# Reading a minibinder interface on an Acinetobacter abasic site processing protein

The surface in question is a broad, largely hydrophobic stretch of helices and strands on the abasic site processing protein from Acinetobacter. An 86-residue minibinder covers it with a helical bundle and a short C-terminal strand. Every structure and binding effect described here is computed, and none has been measured.

Target (possibly one domain of the protein): MCANYKPATLQQIHDLGLPKIPFEYQEEVYPSFQTPLLFKSDTGLEWRLVNFGLIPKWAENRDIAKHTYNARNETLLEKASFRDSLLKAKLGLIAVTEFYEAKYIHGKAQRWGVRRKDGQAFFIAALYEITKLNEEVIRSTCMITMDAIDYC

Starting binder: MSEEEKQKRRKENAVKAMEIFKRLQELIKKYLKKRNKSAAEFEEALKAFMKAFNVTEEDVEKEEKIRKKAEKGDFSEFEKIFVIER

Initially, the binder's first helix lies across target Leu77, Leu86, Ala125, Ile144 and Met146. Its second helix brings phenylalanines against the area around target Leu91 and Leu93, and its strand pairs with target Gly113 to Lys117. Each round makes replacements in the best design so far and is compared with that design.

## Round 1: R9K, R10K and M18D

R9K, R10K and M18D together are predicted to be deleterious. None of these first-helix residues has a steady target contact beforehand, and the variant cannot be placed reliably, so contacts do not explain the result.

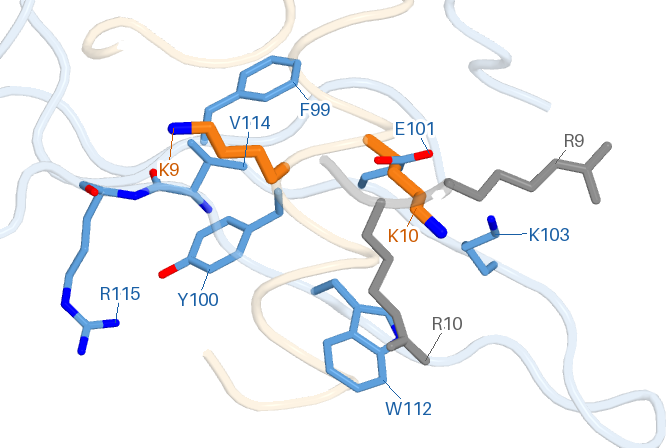
R9K and R10K, overlaid on the earlier pose near target Tyr100, Trp112 and Arg115, with old side chains gray, new ones orange and target residues blue. In every panel, a dashed line is a polar contact in that particular model; the text follows the consensus of the predictions, so the two can differ.

## Round 2: R86W

With R86W, the modelled interaction gets weaker. The binder's terminal Arg86 rests against target Trp112, whereas the variant's position is uncertain. Arginine may suit that aromatic neighbor better than a bulky second indole does.

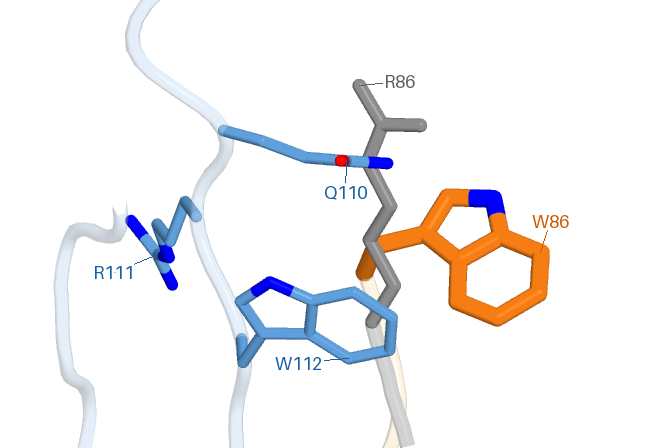
R86W beside target Gln110, Arg111 and Trp112.

## Round 3: I28W, Y31M and F49L

Combining I28W, Y31M and F49L weakens the modelled interaction. Originally, binder Ile28 meets target Leu86, Tyr31 meets target Leu77, and Phe49 covers target Leu91, Gly92 and Leu93. The replacements stay hydrophobic but change shape. With no dependable model of the complex, the cause cannot be narrowed down.

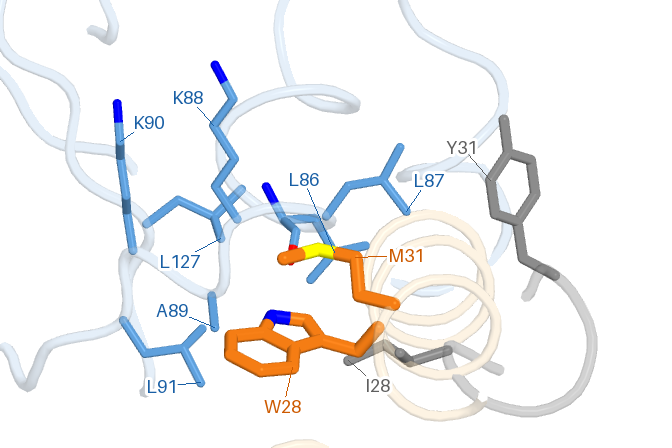
I28W and Y31M, overlaid on the earlier pose near target Leu86, Leu87 and Leu91.

## Round 4: F42M, F49M and E85A

The set F42M, F49M and E85A is predicted to be deleterious, and leaves the binding mode unclear. It removes the rings that contact target Leu86, Ala89 and Leu91 to Leu93, along with the carboxylate that forms a salt bridge with target Arg115. Their separate costs are unknown.

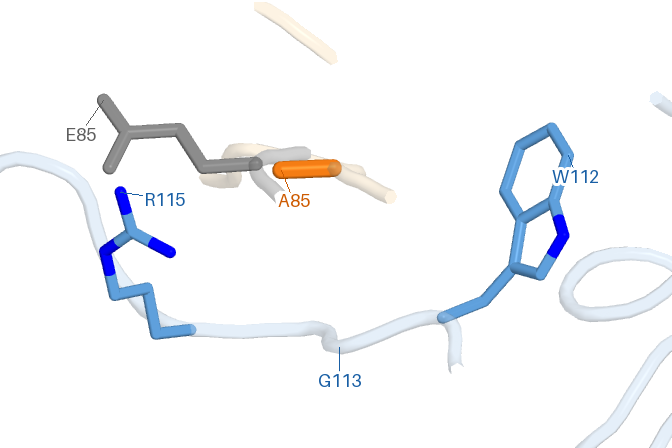
E85A near target Trp112, Gly113 and Arg115.

## Round 5: F42M

F42M alone makes the modelled interaction weaker, with no trustworthy placement. Binder Phe42 sits on target Leu86 and Ala89, and a flexible methionine probably fills that space less well than a rigid ring. This replacement could account for some of the previous round's loss.

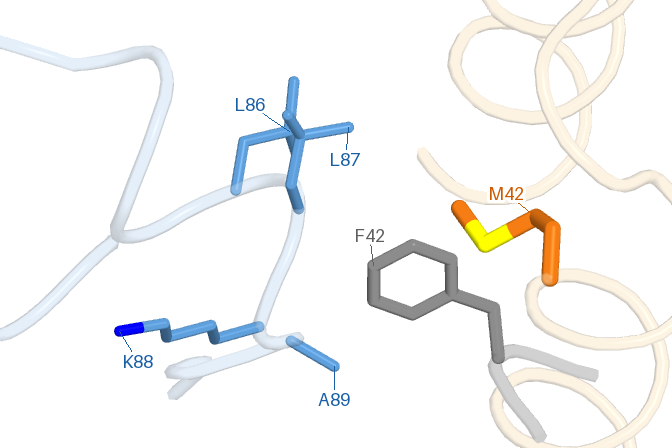
F42M next to target Leu86, Leu87 and Ala89.

## Round 6: F53M, E79W and E85W

For F53M, E79W and E85W, the predicted effect is deleterious. Binder Phe53 normally nestles among target Leu38, Leu45 and Leu93. Glu79 makes a backbone hydrogen bond to target Lys117, and Glu85 pairs with target Gly113 and Arg115. The variant docks too uncertainly to show which disturbance matters. The starting binder remains the best design so far.

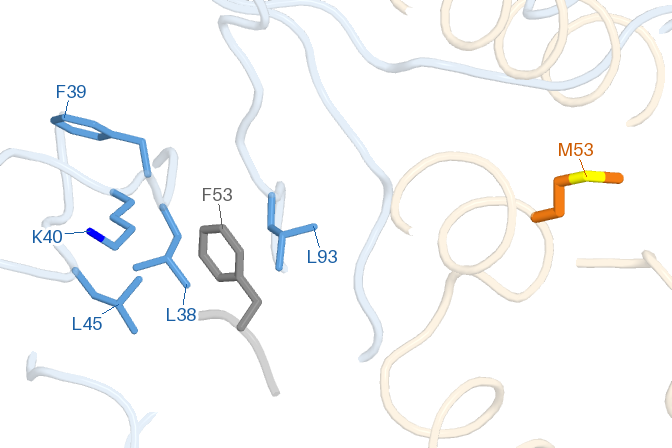
F53M, overlaid on the earlier pose near target Leu38, Leu45 and Leu93.

## Round 7: K16Y, I20T and A45L

With K16Y, I20T and A45L, the modelled interaction gets much stronger. On the first helix, Lys16 has no lasting contact, while Tyr16 reaches target Met146. Position 20 leaves that methionine, and the smaller threonine settles against target Ala125 and Ile144. On the second helix, Ala45 only grazes target Ala89, but leucine spans target Lys40, Ala89 and Leu91.

The binder's N-terminal end also picks up target Asp15 and Leu16, although some contacts elsewhere go, including that of Phe53 with target Leu38. Fuller coverage of nonpolar surface is a plausible explanation, but no single replacement can take the credit. All three are carried forward.

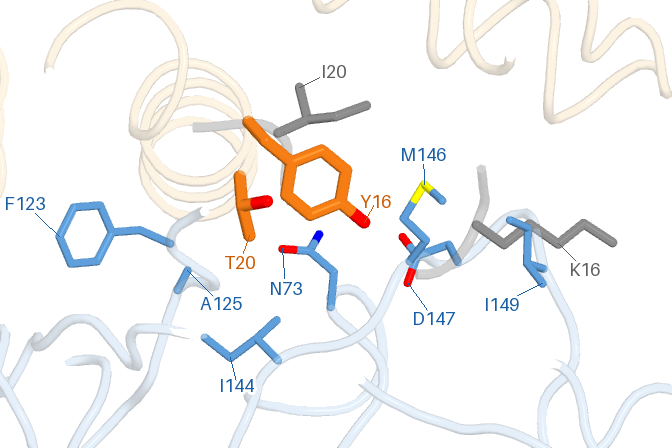
K16Y and I20T near target Ala125, Ile144 and Met146.

## Round 8: A14Y, M18E and A52M

Introducing A14Y, M18E and A52M is predicted to be strongly deleterious, and no reliable arrangement emerges. Binder Ala14 and Ala52 lightly brush target Phe123 and Leu45, respectively, and Met18 now touches target Leu93. Larger side chains may crowd the alanine sites, and a carboxylate is a poor partner for leucine, though neither idea is tested separately.

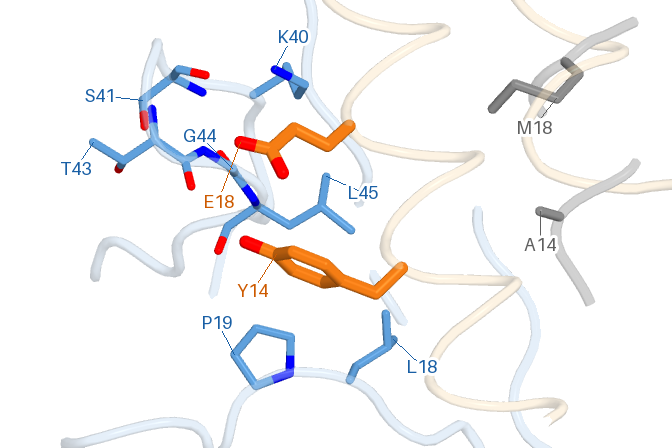
A14Y and M18E, overlaid on the earlier pose near target Leu18, Lys40 and Leu45.

## Round 9: I28K

I28K leaves the modelled interaction much weaker. Binder Ile28 lies against target Leu86, while lysine shifts to target Leu87 and hydrogen bonds to its backbone. Binder Ser38 loses its own bond to that backbone, and Arg10 loses one to target Gly17. The new bond apparently cannot compensate for trading a compact, branched hydrophobe for a charged chain among leucines.

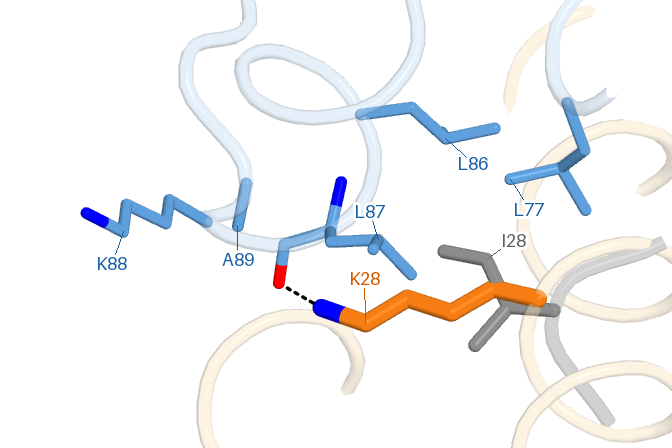
I28K among target Leu77, Leu86 and Leu87.

## Round 10: I28L, F53V and F82I

The modelled interaction under I28L, F53V and F82I gets weaker. Binder Leu28 contacts target Leu87 instead of Leu86. Phe53 reaches target Leu18, Leu45, Leu93 and Phe123, whereas valine merely skims Leu45 and Leu93. Position 82 moves from target Val114, Arg116 and Phe122 to Trp112, and binder Glu79 loses its bond to target Lys117. The underfilled site at position 53 is one possible cause among several.

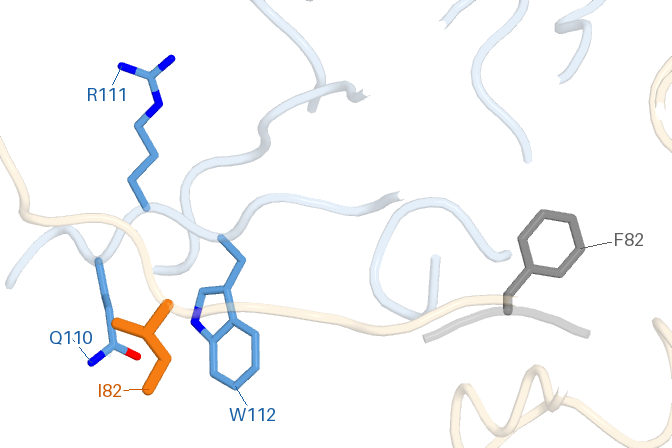
F82I near target Gln110, Arg111 and Trp112, with the earlier binder overlaid on the new pose.

## Round 11: F82E

F82E is predicted to be neutral. The binder's ring contacts with target Val114, Arg116 and Phe122 give way to glancing ones with Trp112 and Gly113. Binder Tyr16 also loses target Met146, while Phe49 gains target Leu91. The contacts do not explain this tolerance, but it suggests that Phe82 is dispensable and may not be behind the previous loss. The replacement is not kept.

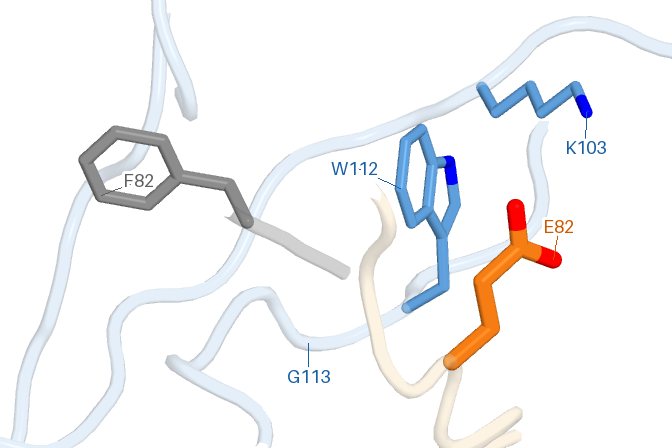
F82E near target Lys103, Trp112 and Gly113, with the earlier binder overlaid on the new pose.

## Round 12: A14E, I28L and F75M

Together, A14E, I28L and F75M make the modelled interaction far weaker. Binder Glu14 presses a charged side chain against target Phe123, which alanine only brushes. Leu28 has just a loose hold on target Leu77, Leu86 and Leu87, and Met75 drops the contact Phe75 makes with target Ile149. Burying a charge and loosening hydrophobic contacts could both contribute.

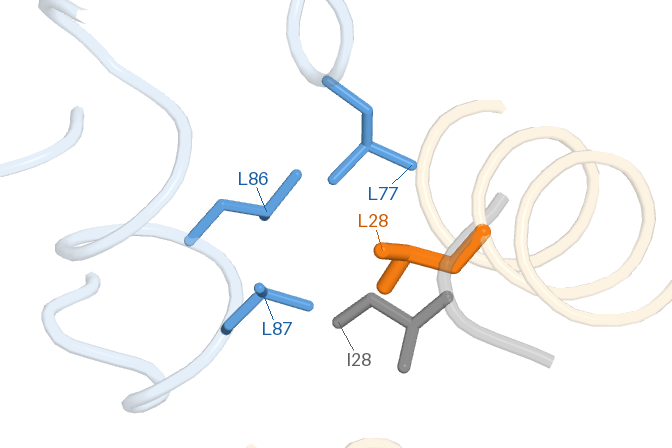
I28L facing target Leu77, Leu86 and Leu87.

## Round 13: L24H, K80Y and E85Y

L24H, K80Y and E85Y leave the modelled interaction about the same. Binder Leu24 touches target Asn73 and Leu86, while histidine hydrogen bonds to Asn73 and leans on Leu76. Position 80 stays marginal to target Lys117. Tyr85 keeps the backbone pairing with target Gly113 and gives up the Arg115 salt bridge, but replaces a like-charge approach to target Glu98 with a hydrogen bond. These trades may cancel out, and none is retained.

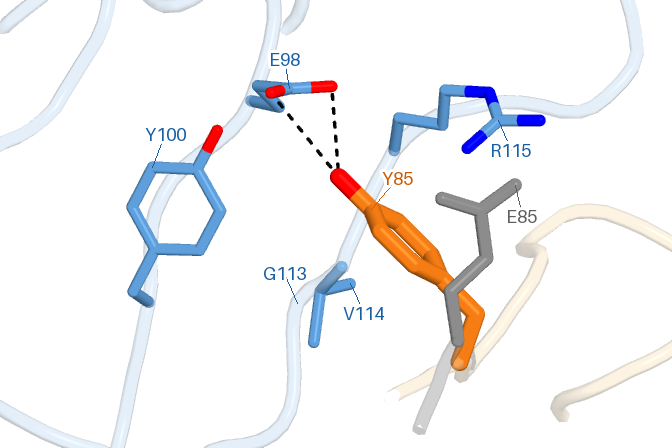
E85Y near target Glu98, Gly113 and Arg115.

## Round 14: S38R

S38R is predicted to be beneficial. Ser38, on the binder's second helix, hydrogen bonds to the backbone of target Leu87. Arginine instead lies along target Leu87 and Lys88, despite bringing its positive charge near the lysine. The added contact surface of a long side chain seems to outweigh both the lost bond and any repulsion. Arg38 joins the best design so far.

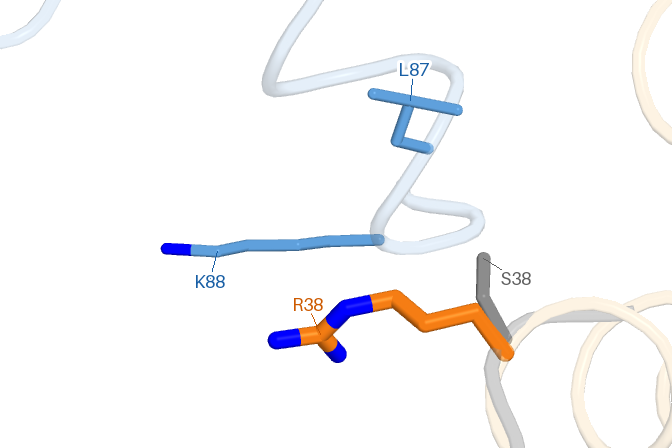
S38R beside target Leu87 and Lys88.

## Round 15: L45H, F49M and E71M

The predicted effect of L45H, F49M and E71M is neutral, and they are not carried forward. Binder His45 preserves the leucine's contacts with target Lys40, Ala89 and Leu91. Met49 holds target Leu91 and Leu93 but releases Phe39 and Lys40. Position 71 moves from target Ala148 to Asp147 and Tyr151. Elsewhere, binder Glu12 loses its bonds to target Arg116 as Asn13 moves against that residue. Keeping the central leucines covered may be enough in this combination.

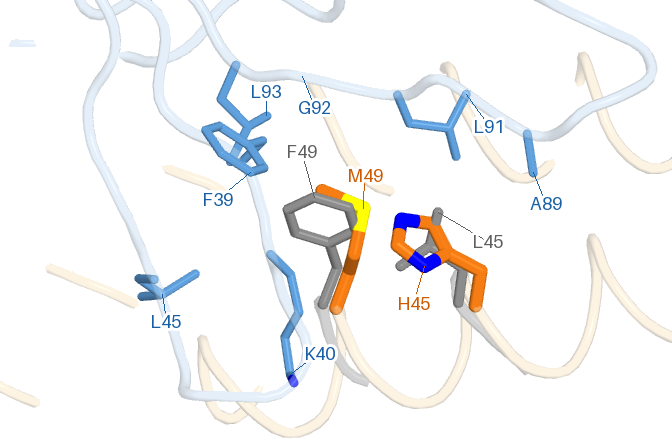
L45H and F49M near target Lys40, Ala89, Leu91 and Leu93.

## Round 16: R9H, I28M and F42G

R9H, I28M and F42G yield a weaker modelled interaction. Binder His9 only skirts target Gln120, which arginine contacts fully. Met28 retains target Leu86 but exchanges Leu87 for Ala89. Gly42 has no side chain to replace the ring on target Ala89 and Leu91, and binder Leu24 loses target Leu86 and Ile144. Losing Phe42 is a reasonable suspect given round 5, especially as glycine also tends to destabilize helices.

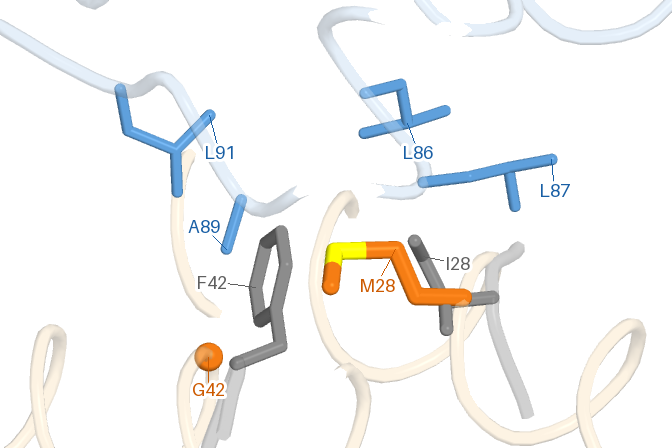
I28M and F42G around target Leu86, Leu87, Ala89 and Leu91.

## Round 17: R38W

R38W is predicted to be neutral. Tryptophan covers target Leu87 and Lys88 as arginine does, without the neighboring like charges. Binder Phe49 and Phe53 gain leucine contacts, while Leu24 loses target Ile144 and Glu71 loses target Ala148. This suggests that reach matters more than charge at position 38. Arginine stays.

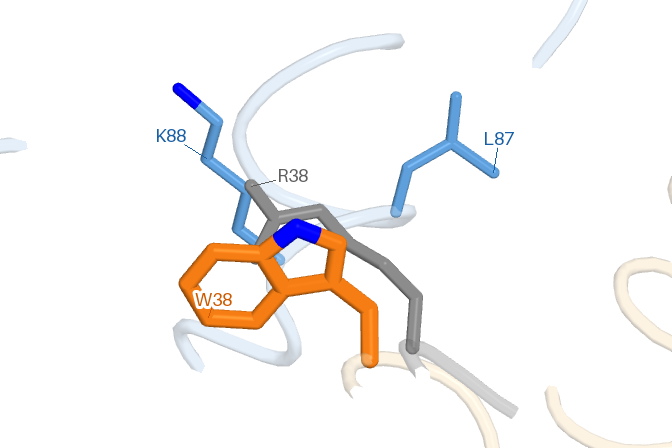
R38W against target Leu87 and Lys88.

## What this target wants from a binder

The best design overall comes from round 14 and carries K16Y, I20T, S38R and A45L. Its interface is modelled with confidence, and its predicted interaction is much stronger than that of the starting binder.

Final binder: MSEEEKQKRRKENAVYAMETFKRLQELIKKYLKKRNKRAAEFEELLKAFMKAFNVTEEDVEKEEKIRKKAEKGDFSEFEKIFVIER

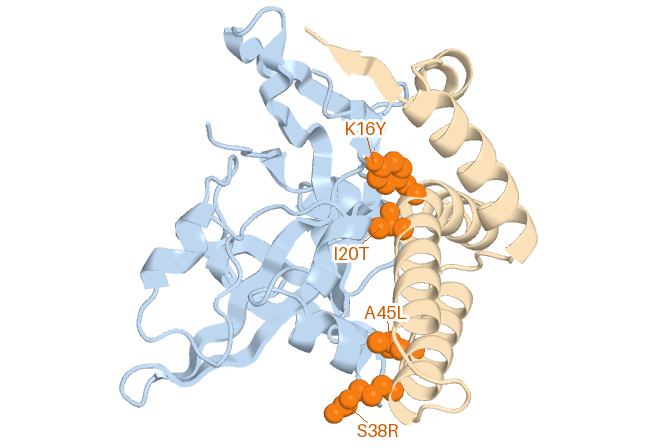
The final complex, with the target pale blue, the binder pale orange and side chains that differ from the start as orange spheres.

The predictions favor close hydrophobic coverage of target Leu86 to Leu93. On the binder, that means isoleucine at 28 and phenylalanine at 42, since every variant changing either fares worse, with I28K and F42M tested singly. Phe21, Phe49 and Phe53 continue this face, although methionine at 49 is tolerated in one combination. Position 38 does well with a large side chain, arginine or tryptophan, that reaches target Leu87 and Lys88.

The modelled interface also benefits, as a set, from tyrosine at binder position 16 against target Met146, threonine at 20 against target Ala125 and Ile144, and leucine at 45 over target Ala89 and Leu91. The binder's strand pairs with target Gly113 to Lys117 through its backbone and allows some side-chain variation at 82 and 85, while arginine is preferred to tryptophan at 86.

The clearest thing the predictions disfavor is lysine at binder position 28. On weaker evidence from grouped replacements, they also argue against acids at 14 and 18, extra bulk at 14 and 52, and shrinking Phe53.